# Recognition of a JAB domain-containing protein by a nanobody

The target was a JAB domain-containing protein from Paracoccaceae.

Target sequence: MAHRETEQFRILFLDRKNVLIADEEQSKGTVDHVPVYPREVVKQALELNASALILVHNHPSGDPTPSEADITITHQIAHALTVMGITLHDHLIIGKSRELSFRAEGLI

Starting nanobody, numbered sequentially rather than by an antibody scheme: QVQLVESGGGLVQAEGSLRLSCLVSGDTNGAIIMGWYRQAPGKQREFVARIIAGSIIQYADSVRGRFTISKDNSKKTLYLQMGSLQPEDTAVYYCRLKSIDDYWGQGTQVTVSS

Modelled complex:
Amino acid sequence: MAHRETEQFRILFLDRKNVLIADEEQSKGTVDHVPVYPREVVKQALELNASALILVHNHPSGDPTPSEADITITHQIAHALTVMGITLHDHLIIGKSRELSFRAEGLI
Amino acid sequence: QVQLVESGGGLVQAEGSLRLSCLVSGDTNGAIIMGWYRQAPGKQREFVARIIAGSIIQYADSVRGRFTISKDNSKKTLYLQMGSLQPEDTAVYYCRLKSIDDYWGQGTQVTVSS
């Protein structure tokens, strides 16, 4: 099992006290594509009355370095959530034995 | 503020077993990663085992099949069951909780004698 071939994207939805109210897997895609749409993320957050979100996804390569696409989608989601008064706390990219935090790296 | 307190370390003979515990106190809401790391003298800290998003379990290749990570939410405790211990498993073992912030315990010594 040299490589994982499937990307997973998960969203942790939190209330105002940062209590987890839902943990949703959004989709499974191919190695190079997991479609995540900001309007669907916002829709889910509003339906759940979430106050904050944390994004989590894996890189099948095992390297947690974000792609340009990862950065772009994260920025779009963060902007949309901000307009709605919802906080994007962080986005974690999970590698094989390491992870990267967007917040720790200053990317959000 | 989150505090992590490890226990269960000690001296054990090769092929023996130990169970490490990590008591988590404080506000742990939004925890993303709960895991164990270890650091042998003169080496960098290395990943051992973790639970991601409460359900996804990963192990370092060196411990797969010998160690088992688990948690008990009612006791707010993360466990590492270590079996078939070898001298190269000798290290200080650290508990980690990553939420919005990154929290580490102070570590517990595990020494495996030949």

All structures and outcomes described here came from computed predictions, and no affinity was measured.

## CDR2 and its neighboring loops

The first design carried R50→I + I52→N + I100→N, in the binder's CDR2 and CDR3. The starting nanobody, which served as the reference, had no reliable placement on the target, so the contacts of the old residues were unknown. After these mutations, the predicted affinity was lower. The variant could not be placed either, leaving the loss unexplained.

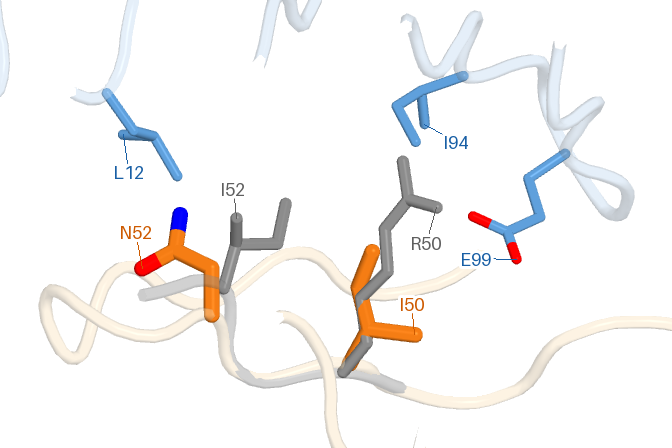
R50→I and I52→N near target L12, I94 and E99, with the old binder laid onto the new pose, old side chains in gray, new ones in orange and target residues in blue. Dashes in these pictures mark polar contacts in a single prediction; the discussion ignores those that don't recur across predictions.

D27→F + R50→K + K98→M changed a charged residue in each CDR of the starting nanobody, again at positions without known partners. Under these mutations, the modelled interface became weaker. The binding geometry remained uncertain, and no single change could be blamed.

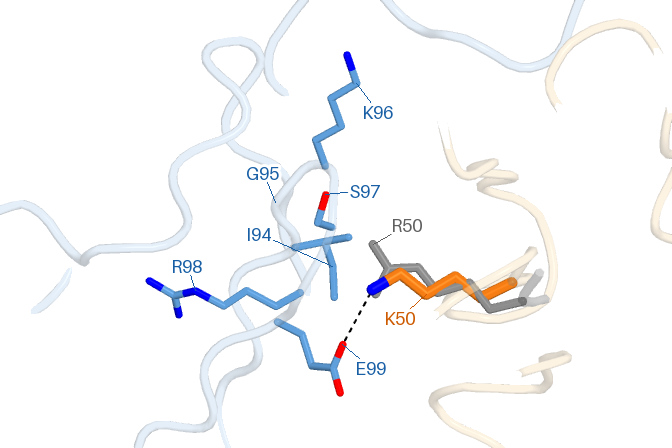
R50→K beside the target segment from I94 to E99.

I33→V shortened a CDR1 side chain whose contacts were likewise undefined. Weaker binding was computed for this design. No dependable pose emerged to show why, and the starting sequence remained the reference.

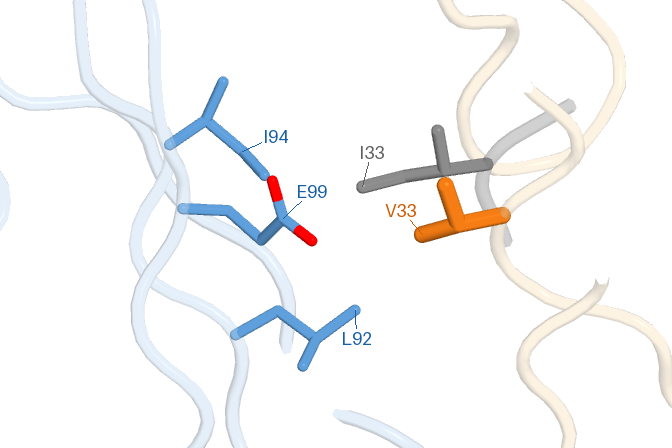
I33→V with target L92, I94 and E99.

A53→V enlarged a small CDR2 residue that as yet had no assignable contacts. With it in place, predicted binding rose sharply, and the nanobody took up a well-defined pose. V53 lay against target R10 and V56, both in strands, and its branched side chain probably supplied nonpolar contact beyond the reach of alanine. This design became the reference.

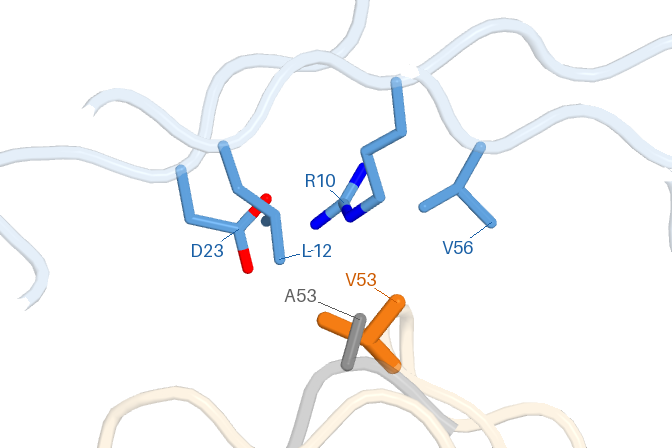
A53→V with target R10, L12, D23 and V56.

## CDR3 and the target's strands

D27→Y + I52→L + I100→K was built on the V53 design. Binder D27 had grazed target V19, I52 had rested on target I94, and I100 had nestled against target L14, N18 and H89. After the mutations, the predicted affinity was much lower. Y27 found no lasting partner, L52 still met I94, and K100 retained only H89. Binder K98 gained a salt bridge to target D90, while binder Q58 lost its hydrogen bond to the backbone of target G95. Placing a charge on a partly nonpolar patch was a plausible cause, although K100 was not tested alone.

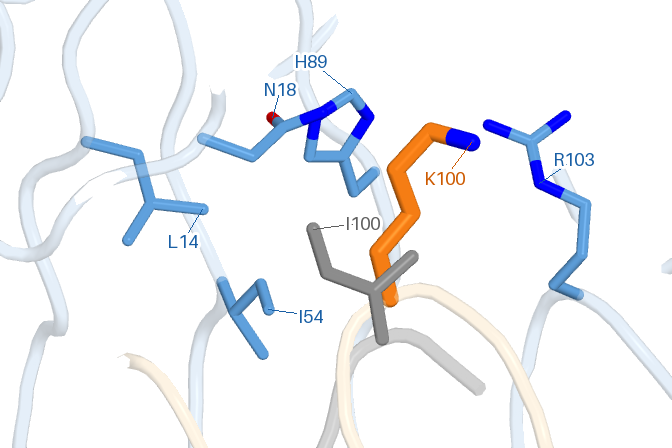
I100→K with target L14, N18, I54 and H89.

R50→F + I52→L + I100→P altered the same isoleucines together with an arginine. Binder R50 had formed a salt bridge with target E99, hydrogen-bonded to the backbone of target G95 and R98, and leaned on target S97. Under these mutations, the predicted interface became weaker, and the pose changed. F50 merely brushed target I94 and E99, L52 moved to target L92, and P100 made no persistent contact. Phenylalanine could not reproduce the polar bonds of arginine, but the accompanying mutations and the new pose obscured its share of the loss.

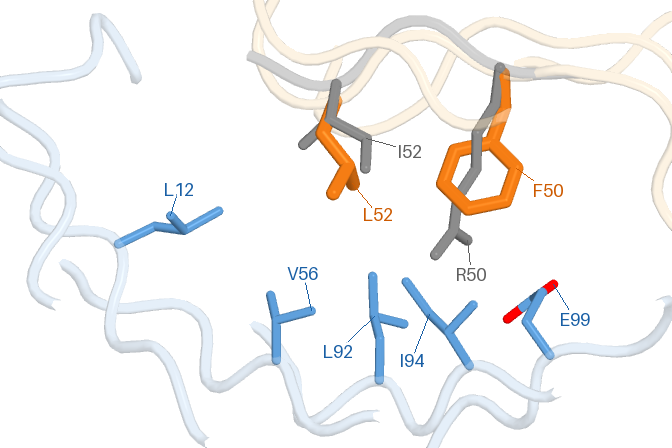
R50→F and I52→L near target L92, I94 and E99, with the old binder laid onto the new pose.

I100→S changed only the CDR3 residue that had covered target L14, N18 and H89. Much weaker binding was computed for it. Serine held none of these contacts, suggesting that the patch needed a larger, nonpolar side chain.

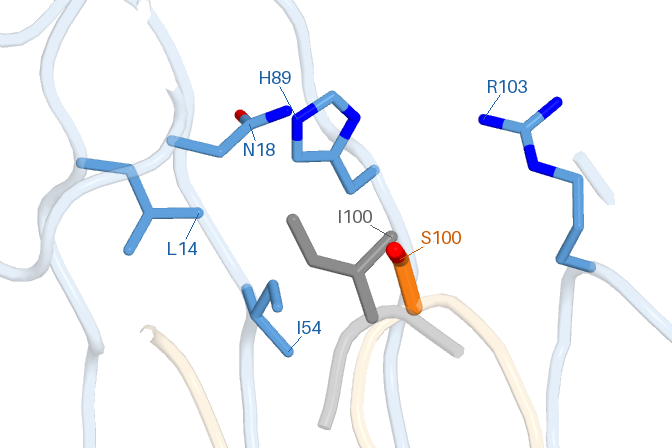
I100→S with target L14, N18, I54 and H89.

G54→W replaced a CDR2 glycine that had been in marginal contact with target Q8 and R10. With tryptophan in place, predicted binding fell. The ring spread over target R10, V56, H57 and N58, but binder V53 lost its hold on V56. The added bulk apparently displaced a more useful interaction than any it created.

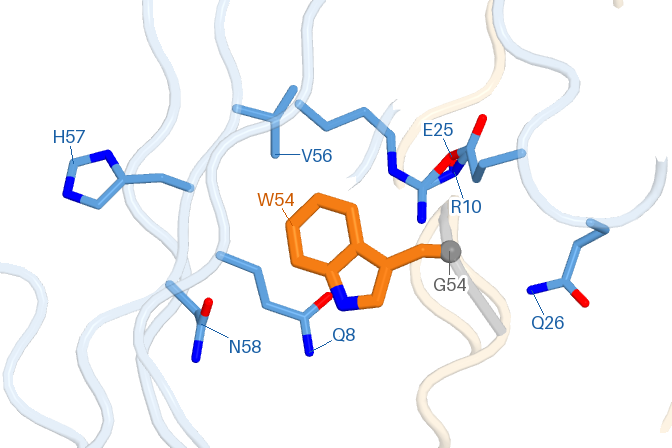
G54→W with target Q8, R10, V56, H57 and N58.

I52→V + Q58→N + I100→L was a set of conservative substitutions. Binder I52 had touched target I94, Q58 had bonded to the backbone of target G95 and lain against target K96, and I100 had occupied the patch around target H89. After the mutations, the predicted affinity was higher. V52 kept I94, and binder N58 kept K96 without the hydrogen bond. L100 met target N18, I54 and H89, exchanging L14 for I54. Nearby, the backbone of binder G54 gained a hydrogen bond to target Q8, and binder I56 settled against target N58. The altered shapes may have seated the loops better, though no mutation could be credited separately. All three joined V53 in the new reference.

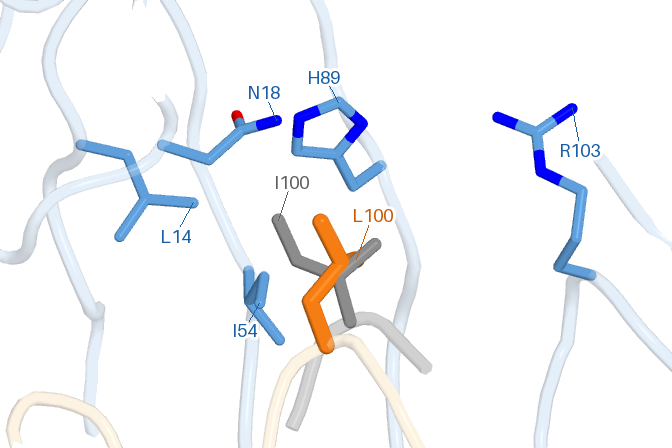
I100→L with target L14, N18, I54 and H89.

## Nonpolar contacts and the region around target E99

N29→G + V52→I + I56→T changed binder residues that had contacted target L20, I94 and N58, respectively. Under these mutations, the modelled interface became weaker. G29 only skimmed target N18, I52 stayed on I94, and T56 had no stable partner. The binder also lost the bond from R50 to the target R98 backbone, the contact of V53 with target V56, and the bond from G54 to target Q8. These scattered losses suggested that CDR2 as a whole sat less well.

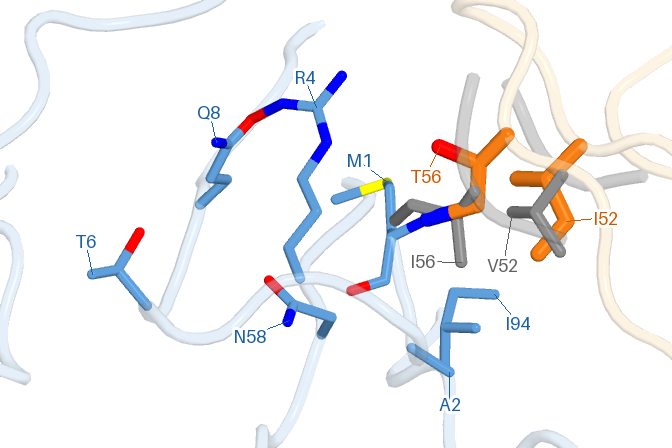
I56→T and V52→I with target Q8, N58 and I94.

The next design carried I32→M + N58→Q + R96→K. Binder I32 had covered a hydrophobic strand surface made of target L12, I54, V56 and L92. Binder N58 had touched target K96, and binder R96 had paired with target E99. Far weaker binding was computed for the combination. M32 reached only I54 and L92, whereas the new lysine preserved the salt bridge and Q58 bonded to the target G95 backbone. Binder N29 shifted from target L20 to K17, N18 and V19, and the contacts of binder G54 and I56 with target Q8 and N58 disappeared. A poorer fit of flexible methionine on the strands was one reasonable, unisolated explanation.

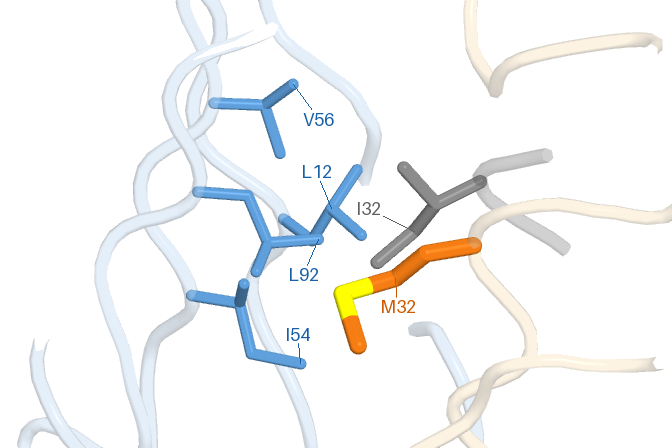
I32→M with target L12, I54, V56 and L92.

R50→D + Y59→I + R96→N replaced the binder arginines paired with target E99, along with a tyrosine at the fringe of target K96. With these mutations in place, predicted binding fell steeply, and the nanobody no longer had a trustworthy pose. New contacts could not be assigned. Removing the positive partners of E99 while introducing a carboxylate nearby probably turned attraction into repulsion.

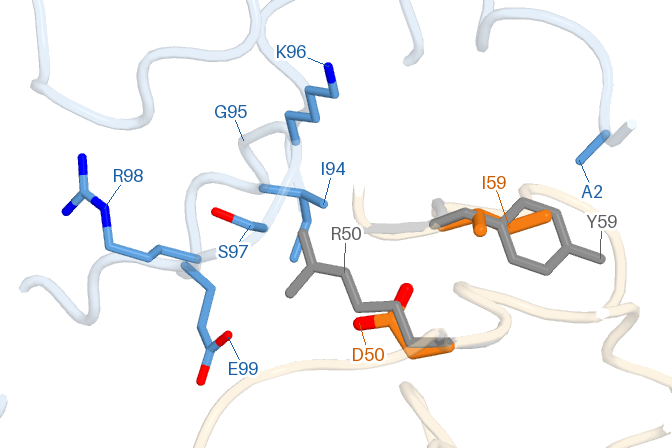
R50→D and Y59→I beside target I94 to E99, with the variant laid onto the earlier design's pose.

## The patches at target H89 and Q8

L100→T replaced the binder leucine that had rested on target N18, I54 and H89. After this mutation, the predicted affinity was much lower. Threonine made only glancing contact with those residues and target L14, and binder R50 lost its bond to the target R98 backbone. Like serine earlier, it seemed too short and polar to cover the patch.

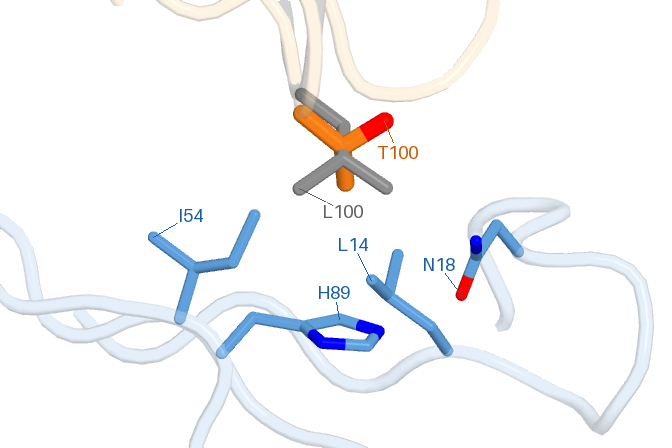
L100→T with target L14, N18, I54 and H89.

G54→S added a small side chain where the binder backbone had hydrogen-bonded to target Q8. Under this mutation, the modelled interface became far weaker. S54 made no sustained contact, and binder N58 parted from target K96. Since both serine and tryptophan had been unfavorable, the loop may have depended on the compactness or backbone freedom of glycine.

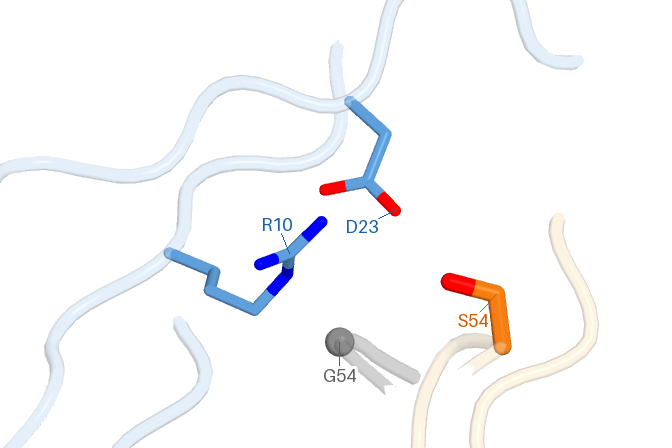
G54→S near target R10 and D23, with the old binder laid onto the new pose.

## CDR1 and its surroundings

N29→G + G30→P + D102→E combined changes in CDR1 and CDR3. Binder N29 had lain on target L20, G30 had lightly touched target L12 and L20, and D102 had no regular partner. Tighter binding was computed for this design, which became the reference with all three mutations. P30 pressed against target L14, G29 grazed target N18, and E102 remained unengaged. Proline may have added nonpolar contact while stiffening the loop, but its effect was not separated from the others.

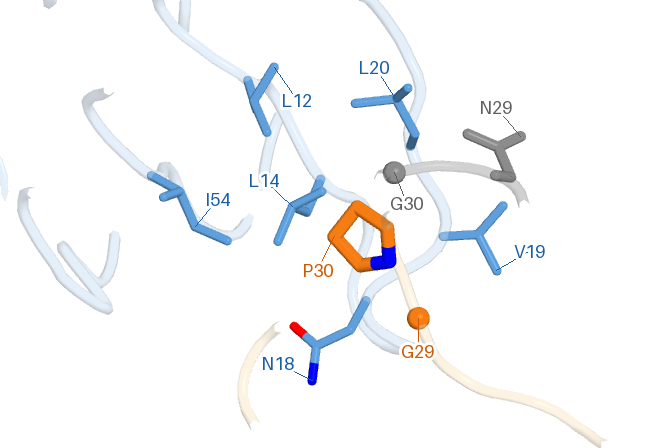
G30→P and N29→G with target L12, L14, N18 and L20.

M34→L exchanged a CDR1 residue that had made no consistent contact with the target. With leucine in place, predicted binding stayed about level. L34 did not engage the target either, which fitted the neutral result, and the reference kept M34.

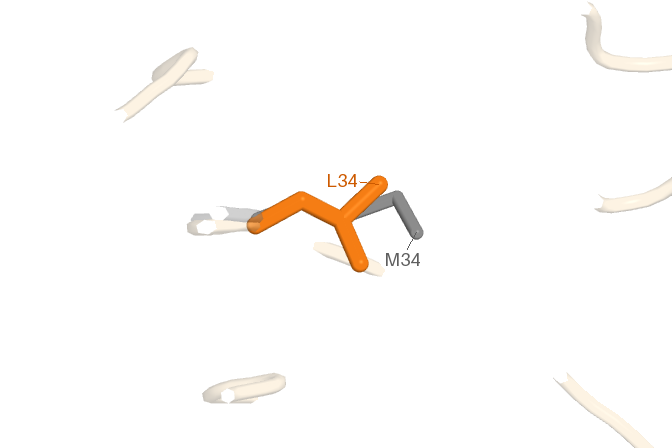
M34→L in the binder, with no target residue close enough to be drawn.

## The assembled interface

The best design overall carried N29→G + G30→P + I52→V + A53→V + Q58→N + I100→L + D102→E. Its interface was modelled with confidence, and its predicted binding was far better than that of the starting nanobody.

Final sequence: QVQLVESGGGLVQAEGSLRLSCLVSGDTGPAIIMGWYRQAPGKQREFVARIVVGSIINYADSVRGRFTISKDNSKKTLYLQMGSLQPEDTAVYYCRLKSLDEYWGQGTQVTVSS

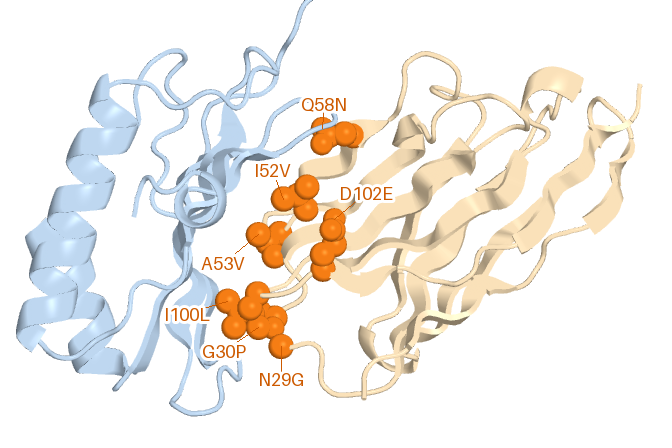
The whole final complex, with the target in pale blue, the binder in pale orange and side chains that differ from the start as orange spheres.

The predictions favored a binder that covered the target's strands with closely fitting aliphatic side chains. Binder I32 spanned target L12, I54, V56 and L92, binder I33 and V52 met target I94, and binder P30 and I56 reached target L14 and N58, respectively. Single mutations gave the clearest support to valine at binder position 53, against target V56, and to a large aliphatic residue at position 100, where leucine met target N18, I54 and H89.

Beside this surface, the predictions favored positive charge facing target E99. Binder R50 and R96 supplied it, with R50 also bonding to the backbone of target G95 and R98. Binder F47 lay against target S97, and binder N58 and D61 engaged target K96, the latter through a salt bridge, although the like charge of binder R64 stood close by.

The changes to avoid, on these predictions, were a short polar residue at binder position 100 and the replacement of G54 by either a small or a bulky side chain. Lysine or proline at 100, methionine at 32, threonine at 56 and removal of the arginines were also disfavored, but only as parts of combined mutations.